# Reviewing nanobody substitutions against a Thermotogae cofactor biosynthesis protein

The target was a dinitrogenase iron-molybdenum cofactor biosynthesis domain-containing protein from Thermotogae, possibly one domain of it. Its site comprised two helical stretches, a strand and an adjoining loop. Nothing was measured experimentally; all structures and effects on binding were computational predictions.

Target sequence: MKIAVPVKEKSMNSIPDDRFARAKYFLIYDPETGNEEYIEPDNSVAHGAGPMAVNMLTKKGVDALIAFHLGGNAIQAIEAAGIAFYEAFVGTAKENIDAVLRKRK

Starting nanobody (VHH): EVQLVESGGGLVQPGGSLRLSCAASGRTLSDFDPGWFRQAPGQEREFVALILTVIGITDYSDSAKGRFTISRDNAKNTVYLQMNSLKPEDTGVYFCAANDVDEIWEFYWGQGTQVTVSS

Modelled complex:
Amino acid sequence: MKIAVPVKEKSMNSIPDDRFARAKYFLIYDPETGNEEYIEPDNSVAHGAGPMAVNMLTKKGVDALIAFHLGGNAIQAIEAAGIAFYEAFVGTAKENIDAVLRKRK
Amino acid sequence: EVQLVESGGGLVQPGGSLRLSCAASGRTLSDFDPGWFRQAPGQEREFVALILTVIGITDYSDSAKGRFTISRDNAKNTVYLQMNSLKPEDTGVYFCAANDVDEIWEFYWGQGTQVTVSS
């Protein structure tokens, strides 16, 4: 189960970015391998569109997204993609990921 | 490896309509997320509309919503942009784009077609 979090820094200790489509980075975490991948959006092509960000997450095999909130077009795209959405809380990306993993148990 | 040729641009008065076409060759558009971007002089190229083939939805910029409709005809290997209620702010070069469904940010581009909205 791969989990994506929009983040402000390339670190599990980053605070989630409260912007989804315009996030500075997307963290993609695989709890089975411990792999951390950081995706920096290409502003020339993918700039600011929530459904484009969701499309990218789908191509990366993401199963769950943690974010503070999503716009209406992003919500439609997440639902169409079959990606589970979890509302972020104030804390690090690691804390948010750990909380989601406990809920899924 | 996919060639994209736009047509249908022109001069139109505010409130008017235009239909842009983008004919693809070399590969079938069913393998792509096809779409439209536009660029005004001195501005960055901006997103207008995209068909997200794998997800099965369409996406529009805020400025396009309610006025523009993207569609495709797989038999003709062509994607369209129907533009209604045109405004001077819509003036620019409109580019057909195609993103391979297996790639994240690899886009192929057409040459562009000029749309001018002026009274």

Numbering is sequential along each chain, not by an antibody scheme. Initially, the binder's CDR2 lay against the target helices, CDR3 reached the strand and loop, and CDR1 residue D33 bonded to target N55 and K59. Each step altered the binder and was compared with the parent, the best design so far.

## Step 1: D100P/E103S/W105Y

These CDR3 substitutions were predicted to improve binding and were carried forward. Binder positions 100 and 103 kept their backbone hydrogen bonds to target K59, which evidently needed neither acidic side chain. Y105 retained tryptophan's contacts with target P41, D42, V45 and A46 but lost I39 and M56. The contacts did not explain the gain, although proline may have stiffened the loop.

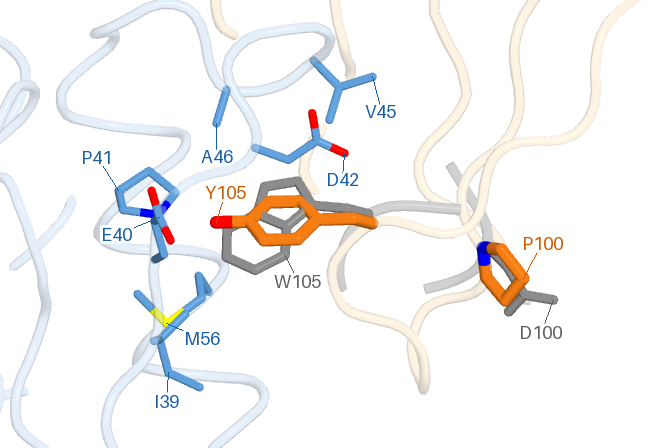
Close-up of W105Y and D100P near target I39, P41, D42 and V45, with old side chains gray, new ones orange and target residues blue. In every panel, a dashed line is a polar contact in that particular model; the discussion ignores those that don't recur across predictions.

## Step 2: D59F/Y105D/F107V

This combination was predicted to be severely damaging, and the nanobody could not be placed reliably. In the parent, binder D59 touched target P51, while Y105 and F107 both covered target V45. Removing both rings plausibly uncovered that nonpolar patch and put a charge near target D42.

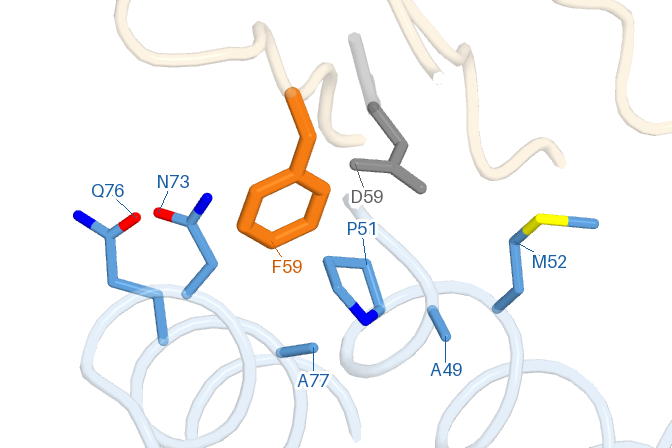
Close-up of D59F beside target P51, M52 and N73.

## Step 3: I55L/V101L/F107L

The variant underperformed badly in silico, with no dependable binding geometry. Binder I55 had fitted among target V54, N55, T58, A80 and A81, F107 had met target V45, and V101 had only grazed target K59. All three replacements stayed hydrophobic, suggesting that shape mattered too.

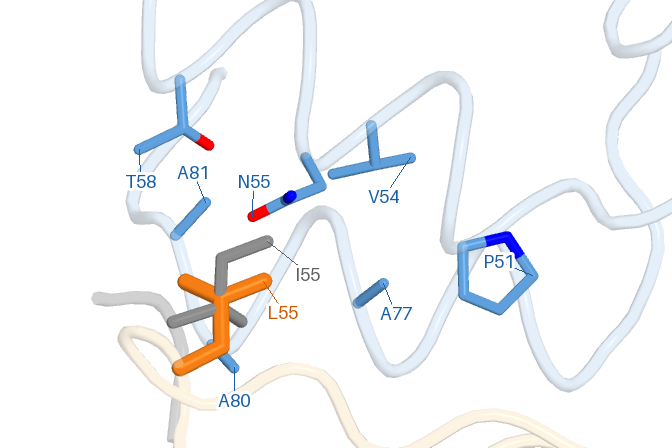
Close-up of I55L among target V54, T58, A80 and A81.

## Step 4: L52F/V54L/I57F

These CDR2 substitutions were predicted to stabilize the complex and entered the parent. Binder F52 added target M52 to its P51 and N55 contacts, and L54 settled against target T58. F57 extended from target A77 to P51, Q76 and A80, although binder I55 lost target N55. Larger nonpolar side chains probably covered the helices better, with the small alanines leaving room for a ring.

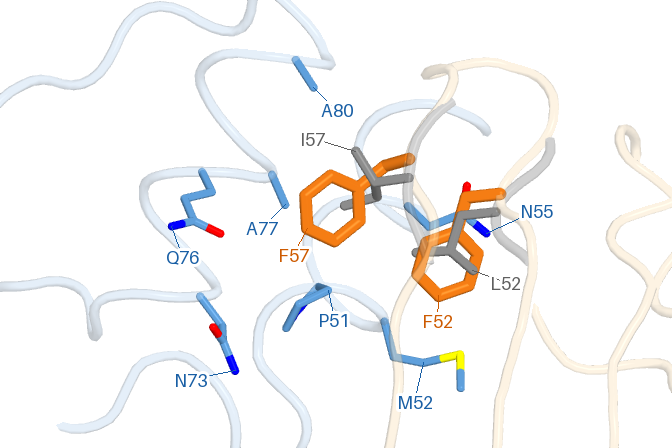
Close-up of I57F and L52F against target P51, M52, Q76, A77 and A80.

## Step 5: L50Q/F57V/Y105G

Binding was predicted to be greatly impaired. The nanobody shifted: Q50 scarcely reached target M52, V57 only brushed target P51, A77 and A80, and G105 had no lasting contact with the target loop. Losing nonpolar coverage in three places was the likely cause.

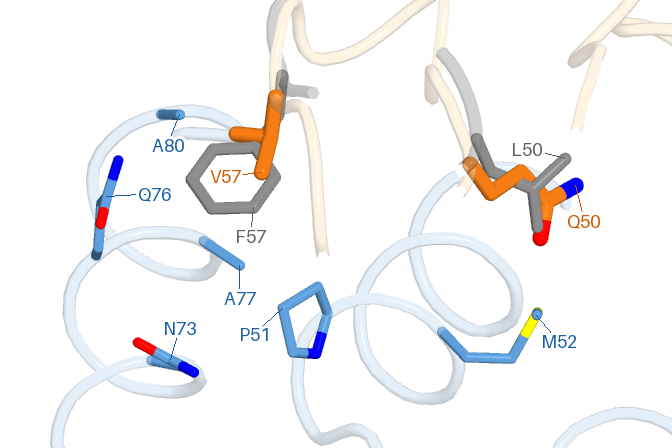
Close-up of F57V and L50Q near target P51, M52, A77 and A80.

## Step 6: L50I/F52L/F107W

This set was predicted to be tolerated, ranking about level with the parent, which was retained. Binder I50 still met target M52, which L52 no longer reached, and W107 kept target V45. Binder Y105 traded target P41 and V45 for a hydrogen bond to the E40 backbone, while binder F37 and I104 gained target V45 and I39, respectively. Losses and gains may have balanced.

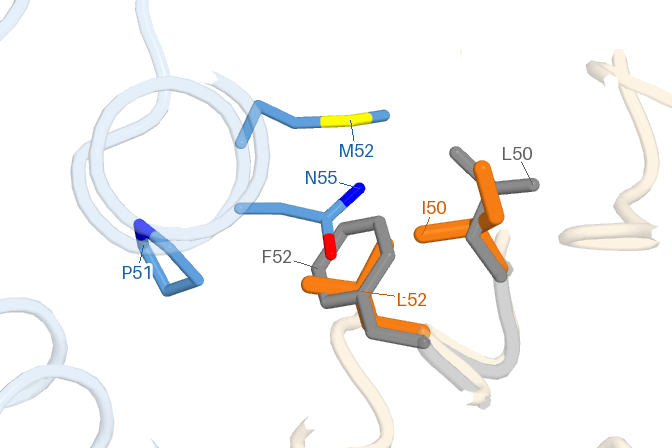
Close-up of F52L and L50I beside target P51, M52 and N55.

## Step 7: F52Q/V101Q/I104L

The result was far inferior by the score. Binder Q52 kept target N55 but lost P51 and M52, and neighboring F57 also lost target P51. Binder Q101 remained peripheral, while L104 added target I39 and K59 to M56 and K60. Poorer coverage of the nonpolar helix surface may have outweighed the new contacts.

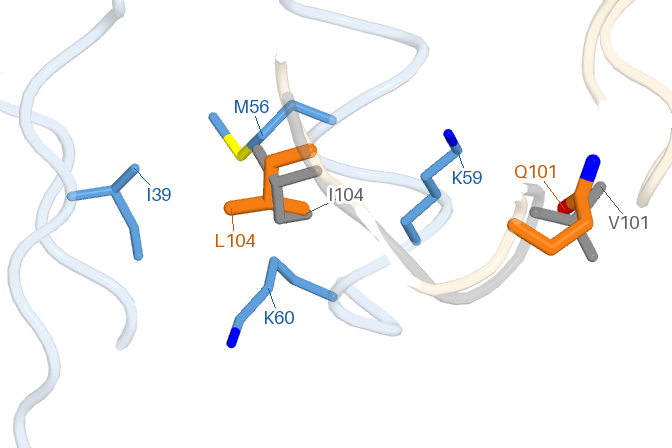
Close-up of I104L and V101Q near target I39, M56, K59 and K60.

## Step 8: P100L/V101P/S103R

These CDR3 substitutions were predicted to destabilize the complex substantially. Binder L100 preserved the backbone hydrogen bond to target K59 and P101 remained marginal, but R103 lost the bond that serine had made. Moving the proline may have reshaped the loop, and arginine brought positive charge toward a lysine.

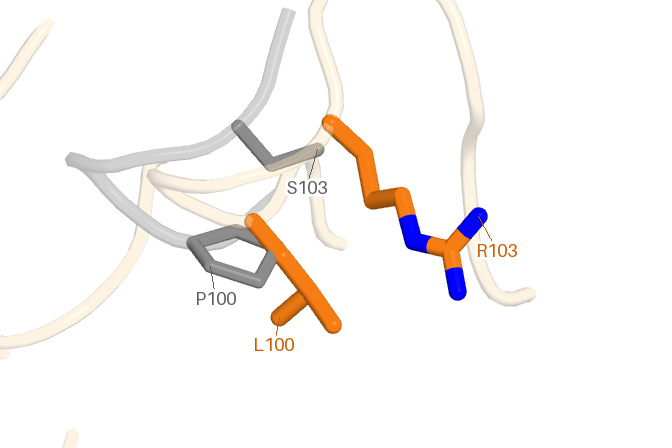
Close-up of P100L and S103R, with no target residue near enough to be drawn.

## Step 9: N99L/D102T/I104L

This combination was predicted to be advantageous and became the parent. Binder L99 gave up a hydrogen bond to target K59 for glancing contacts, and position 102 still had no steady partner. L104 reached target I39 and K59 as well as M56 and K60, and binder F107 gained target M52. Better nonpolar burial was plausible, but I104L had also appeared in step 7 and could not be credited alone.

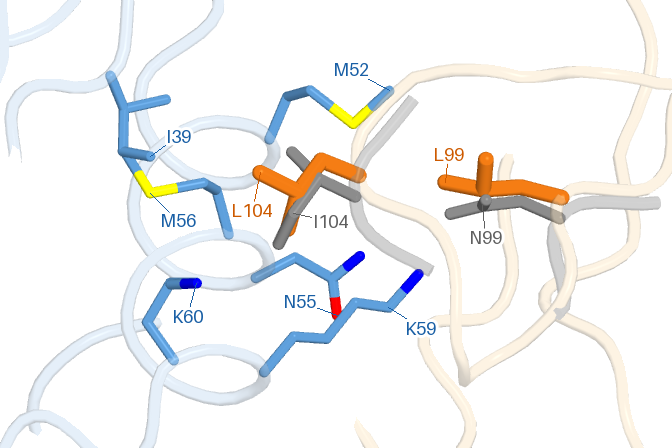
Close-up of I104L and N99L near target I39, M52, M56, K59 and K60.

## Step 10: D33N/F57Y/V101T

A large impairment of binding was predicted, and the model gave no trustworthy placement. Neutralizing binder D33 removed the charge behind its salt bridge to target K59, one possible cause. Hydroxyls also appeared at binder 57, previously against both helices, and at the peripheral position 101.

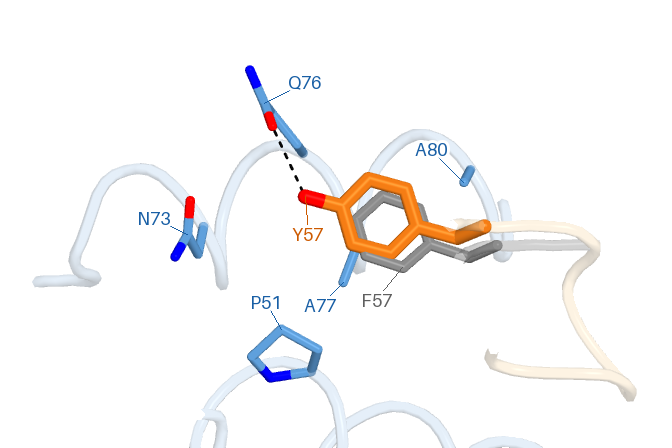
Close-up of F57Y near target P51, Q76, A77 and A80.

## Step 11: L50F/F57Y/L104F

This variant fell far below the parent in silico. Binder F50 met target M52 more fully, and Y57 kept phenylalanine's contacts while hydrogen-bonding to target Q76. The only contact lost was between binder 104 and target I39, so the contacts poorly explained the drop.

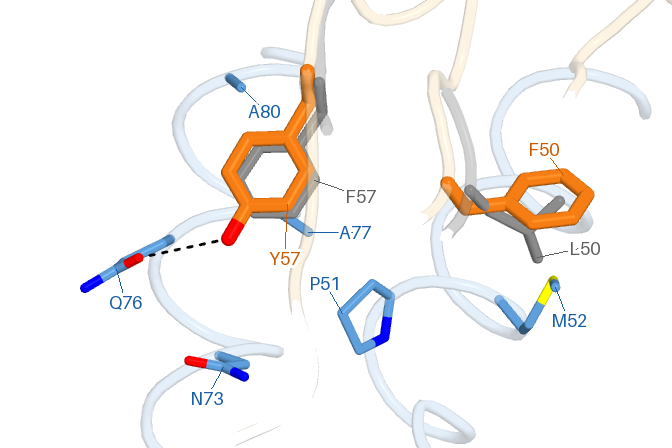
Close-up of F57Y and L50F beside target P51, M52, Q76 and A80.

## Step 12: L29I/F57L/L104D

These substitutions were predicted to be highly damaging. CDR1 position 29 stayed off the interface, but binder L57 lost target P51 and A80. D104 formed a salt bridge with target K60 and kept M56 while losing I39 and K59. The ion pair apparently could not repay the lost nonpolar coverage.

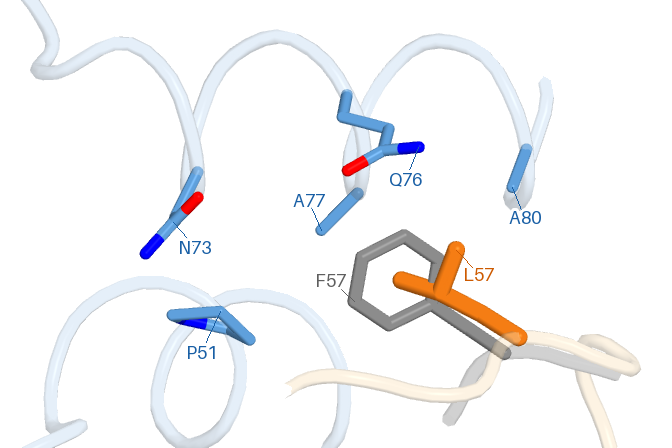
Close-up of F57L near target P51, Q76, A77 and A80.

## Step 13: F52W/D59I/L99Y

The complex was predicted to be much less stable, and its geometry was uncertain. Binder F52 and L99 had both bordered target M52 and N55, so larger rings may have crowded that helix. D59I also removed a charge beside target P51.

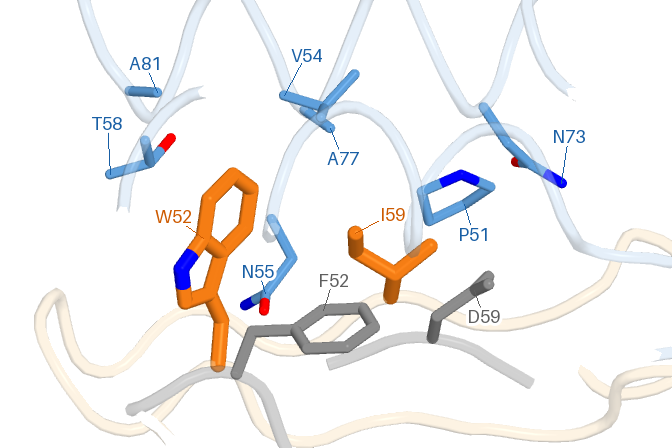
Close-up of F52W and D59I near target P51, N55 and N73.

## Step 14: L99S/Y105F/F107N

By the score, this design was greatly inferior, and no reliable complex emerged. Binder F107 had covered target V45 and M52, a nonpolar pair ill suited to asparagine. The other substitutions shortened binder 99 near target K59 and removed the hydroxyl from binder 105 at the target loop.

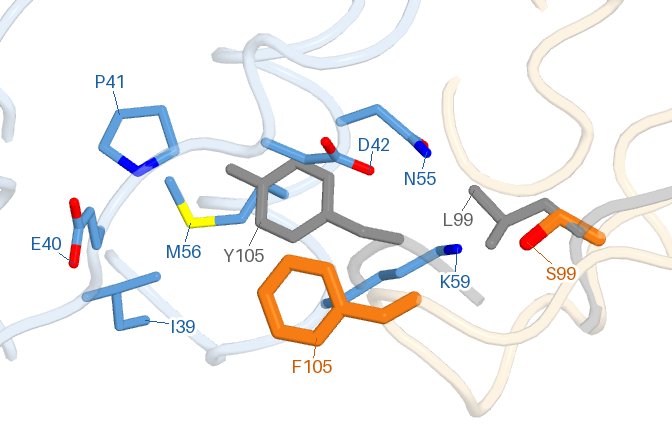
Close-up of Y105F and L99S near target P41, D42, M56 and K59.

## Step 15: I55L/D59F/P100W

The trio was predicted to impair binding sharply. Binder L55 kept target T58 and A81, W100 kept the backbone bond to target K59, and F59 added target N73 to P51. Binder F57 lost target P51, perhaps displaced by the new ring, but these modest changes left the size of the decline unexplained.

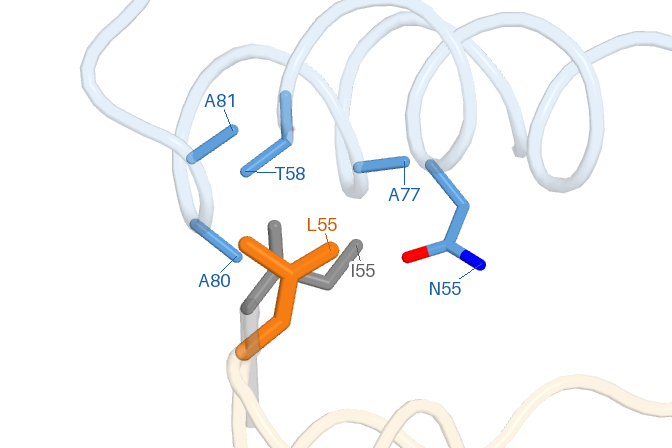
Close-up of I55L among target N55, T58, A80 and A81.

## Step 16: F52M/D59E/L99S

This design underperformed heavily in silico and could not be positioned with confidence. Binder F52 and D59 had both touched target P51, and their more flexible replacements may have fitted it less well. Serine at binder 99 also offered less nonpolar surface toward target M52.

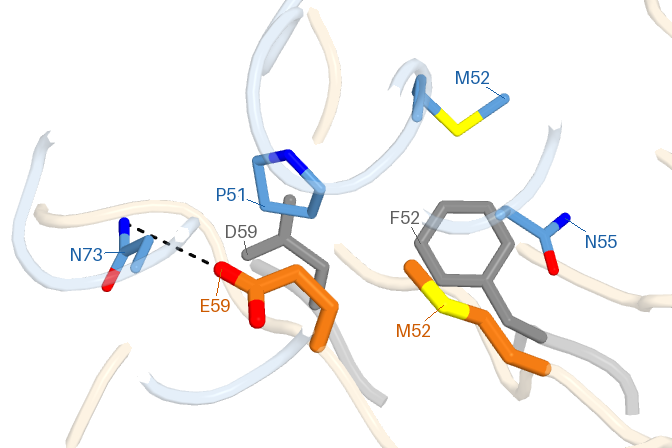
Close-up of F52M and D59E beside target P51, M52, N55 and N73.

## Step 17: L99Q/V101L/Y105F

These substitutions were predicted to be roughly neutral, and the parent stayed. Binder Q99 restored a hydrogen bond to target K59, which L101 only skimmed. F105 kept target P41 and D42 and exchanged V45 for I39 and M56. The tyrosine hydroxyl therefore seemed dispensable here.

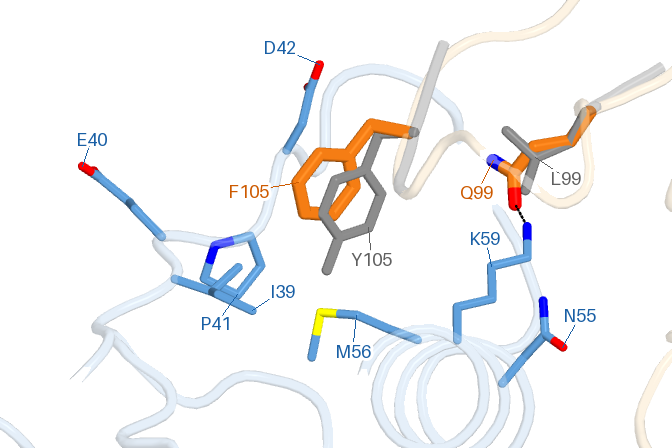
Close-up of Y105F and L99Q near target I39, P41, D42, M56 and K59.

## The final design

The best design came from step 9 and carried L52F/V54L/I57F/N99L/D100P/D102T/E103S/I104L/W105Y. It was predicted to bind far better than the starting nanobody, with a confidently modelled interface. Framework residues R45 and K65 also hydrogen-bonded to target H47 and N73, respectively, R45 through a backbone bond.

Final sequence: EVQLVESGGGLVQPGGSLRLSCAASGRTLSDFDPGWFRQAPGQEREFVALIFTLIGFTDYSDSAKGRFTISRDNAKNTVYLQMNSLKPEDTGVYFCAALPVTSLYEFYWGQGTQVTVSS

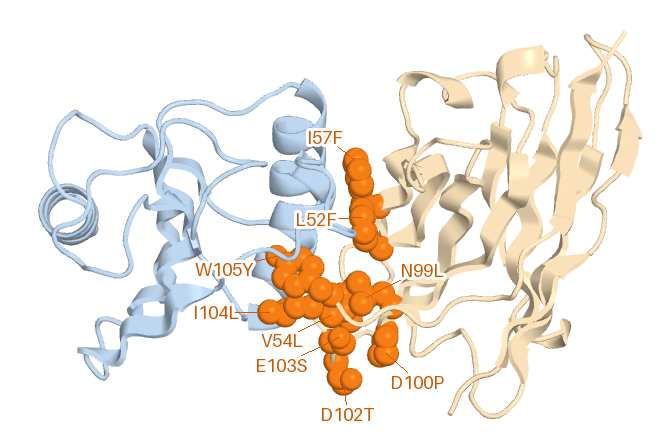
The whole final complex, with the target pale blue, the binder pale orange and side chains that differ from the start as orange spheres.

## What the predictions favored

The predictions favored nonpolar coverage of the target helices: phenylalanine at binder 57 across target P51, Q76, A77 and A80, phenylalanine or leucine at 52, and isoleucine at 55. In CDR3, they favored leucine at 104 against target I39 and M56, with aromatic rings at 105 and 107 over the target loop and M52. Target K59 was the polar anchor, held by binder D33 and backbone bonds at 100 and 103, where proline and serine served. Binder 99 accepted asparagine, leucine or glutamine.

Because substitutions came in groups, the warnings remain inferences. Every variant that replaced binder D33, I55, F57 or D59, or removed the ring at 105 or 107, ranked far lower. Extra hydrogen bonds or salt bridges did not rescue designs that gave up nonpolar contacts at 57 or 104.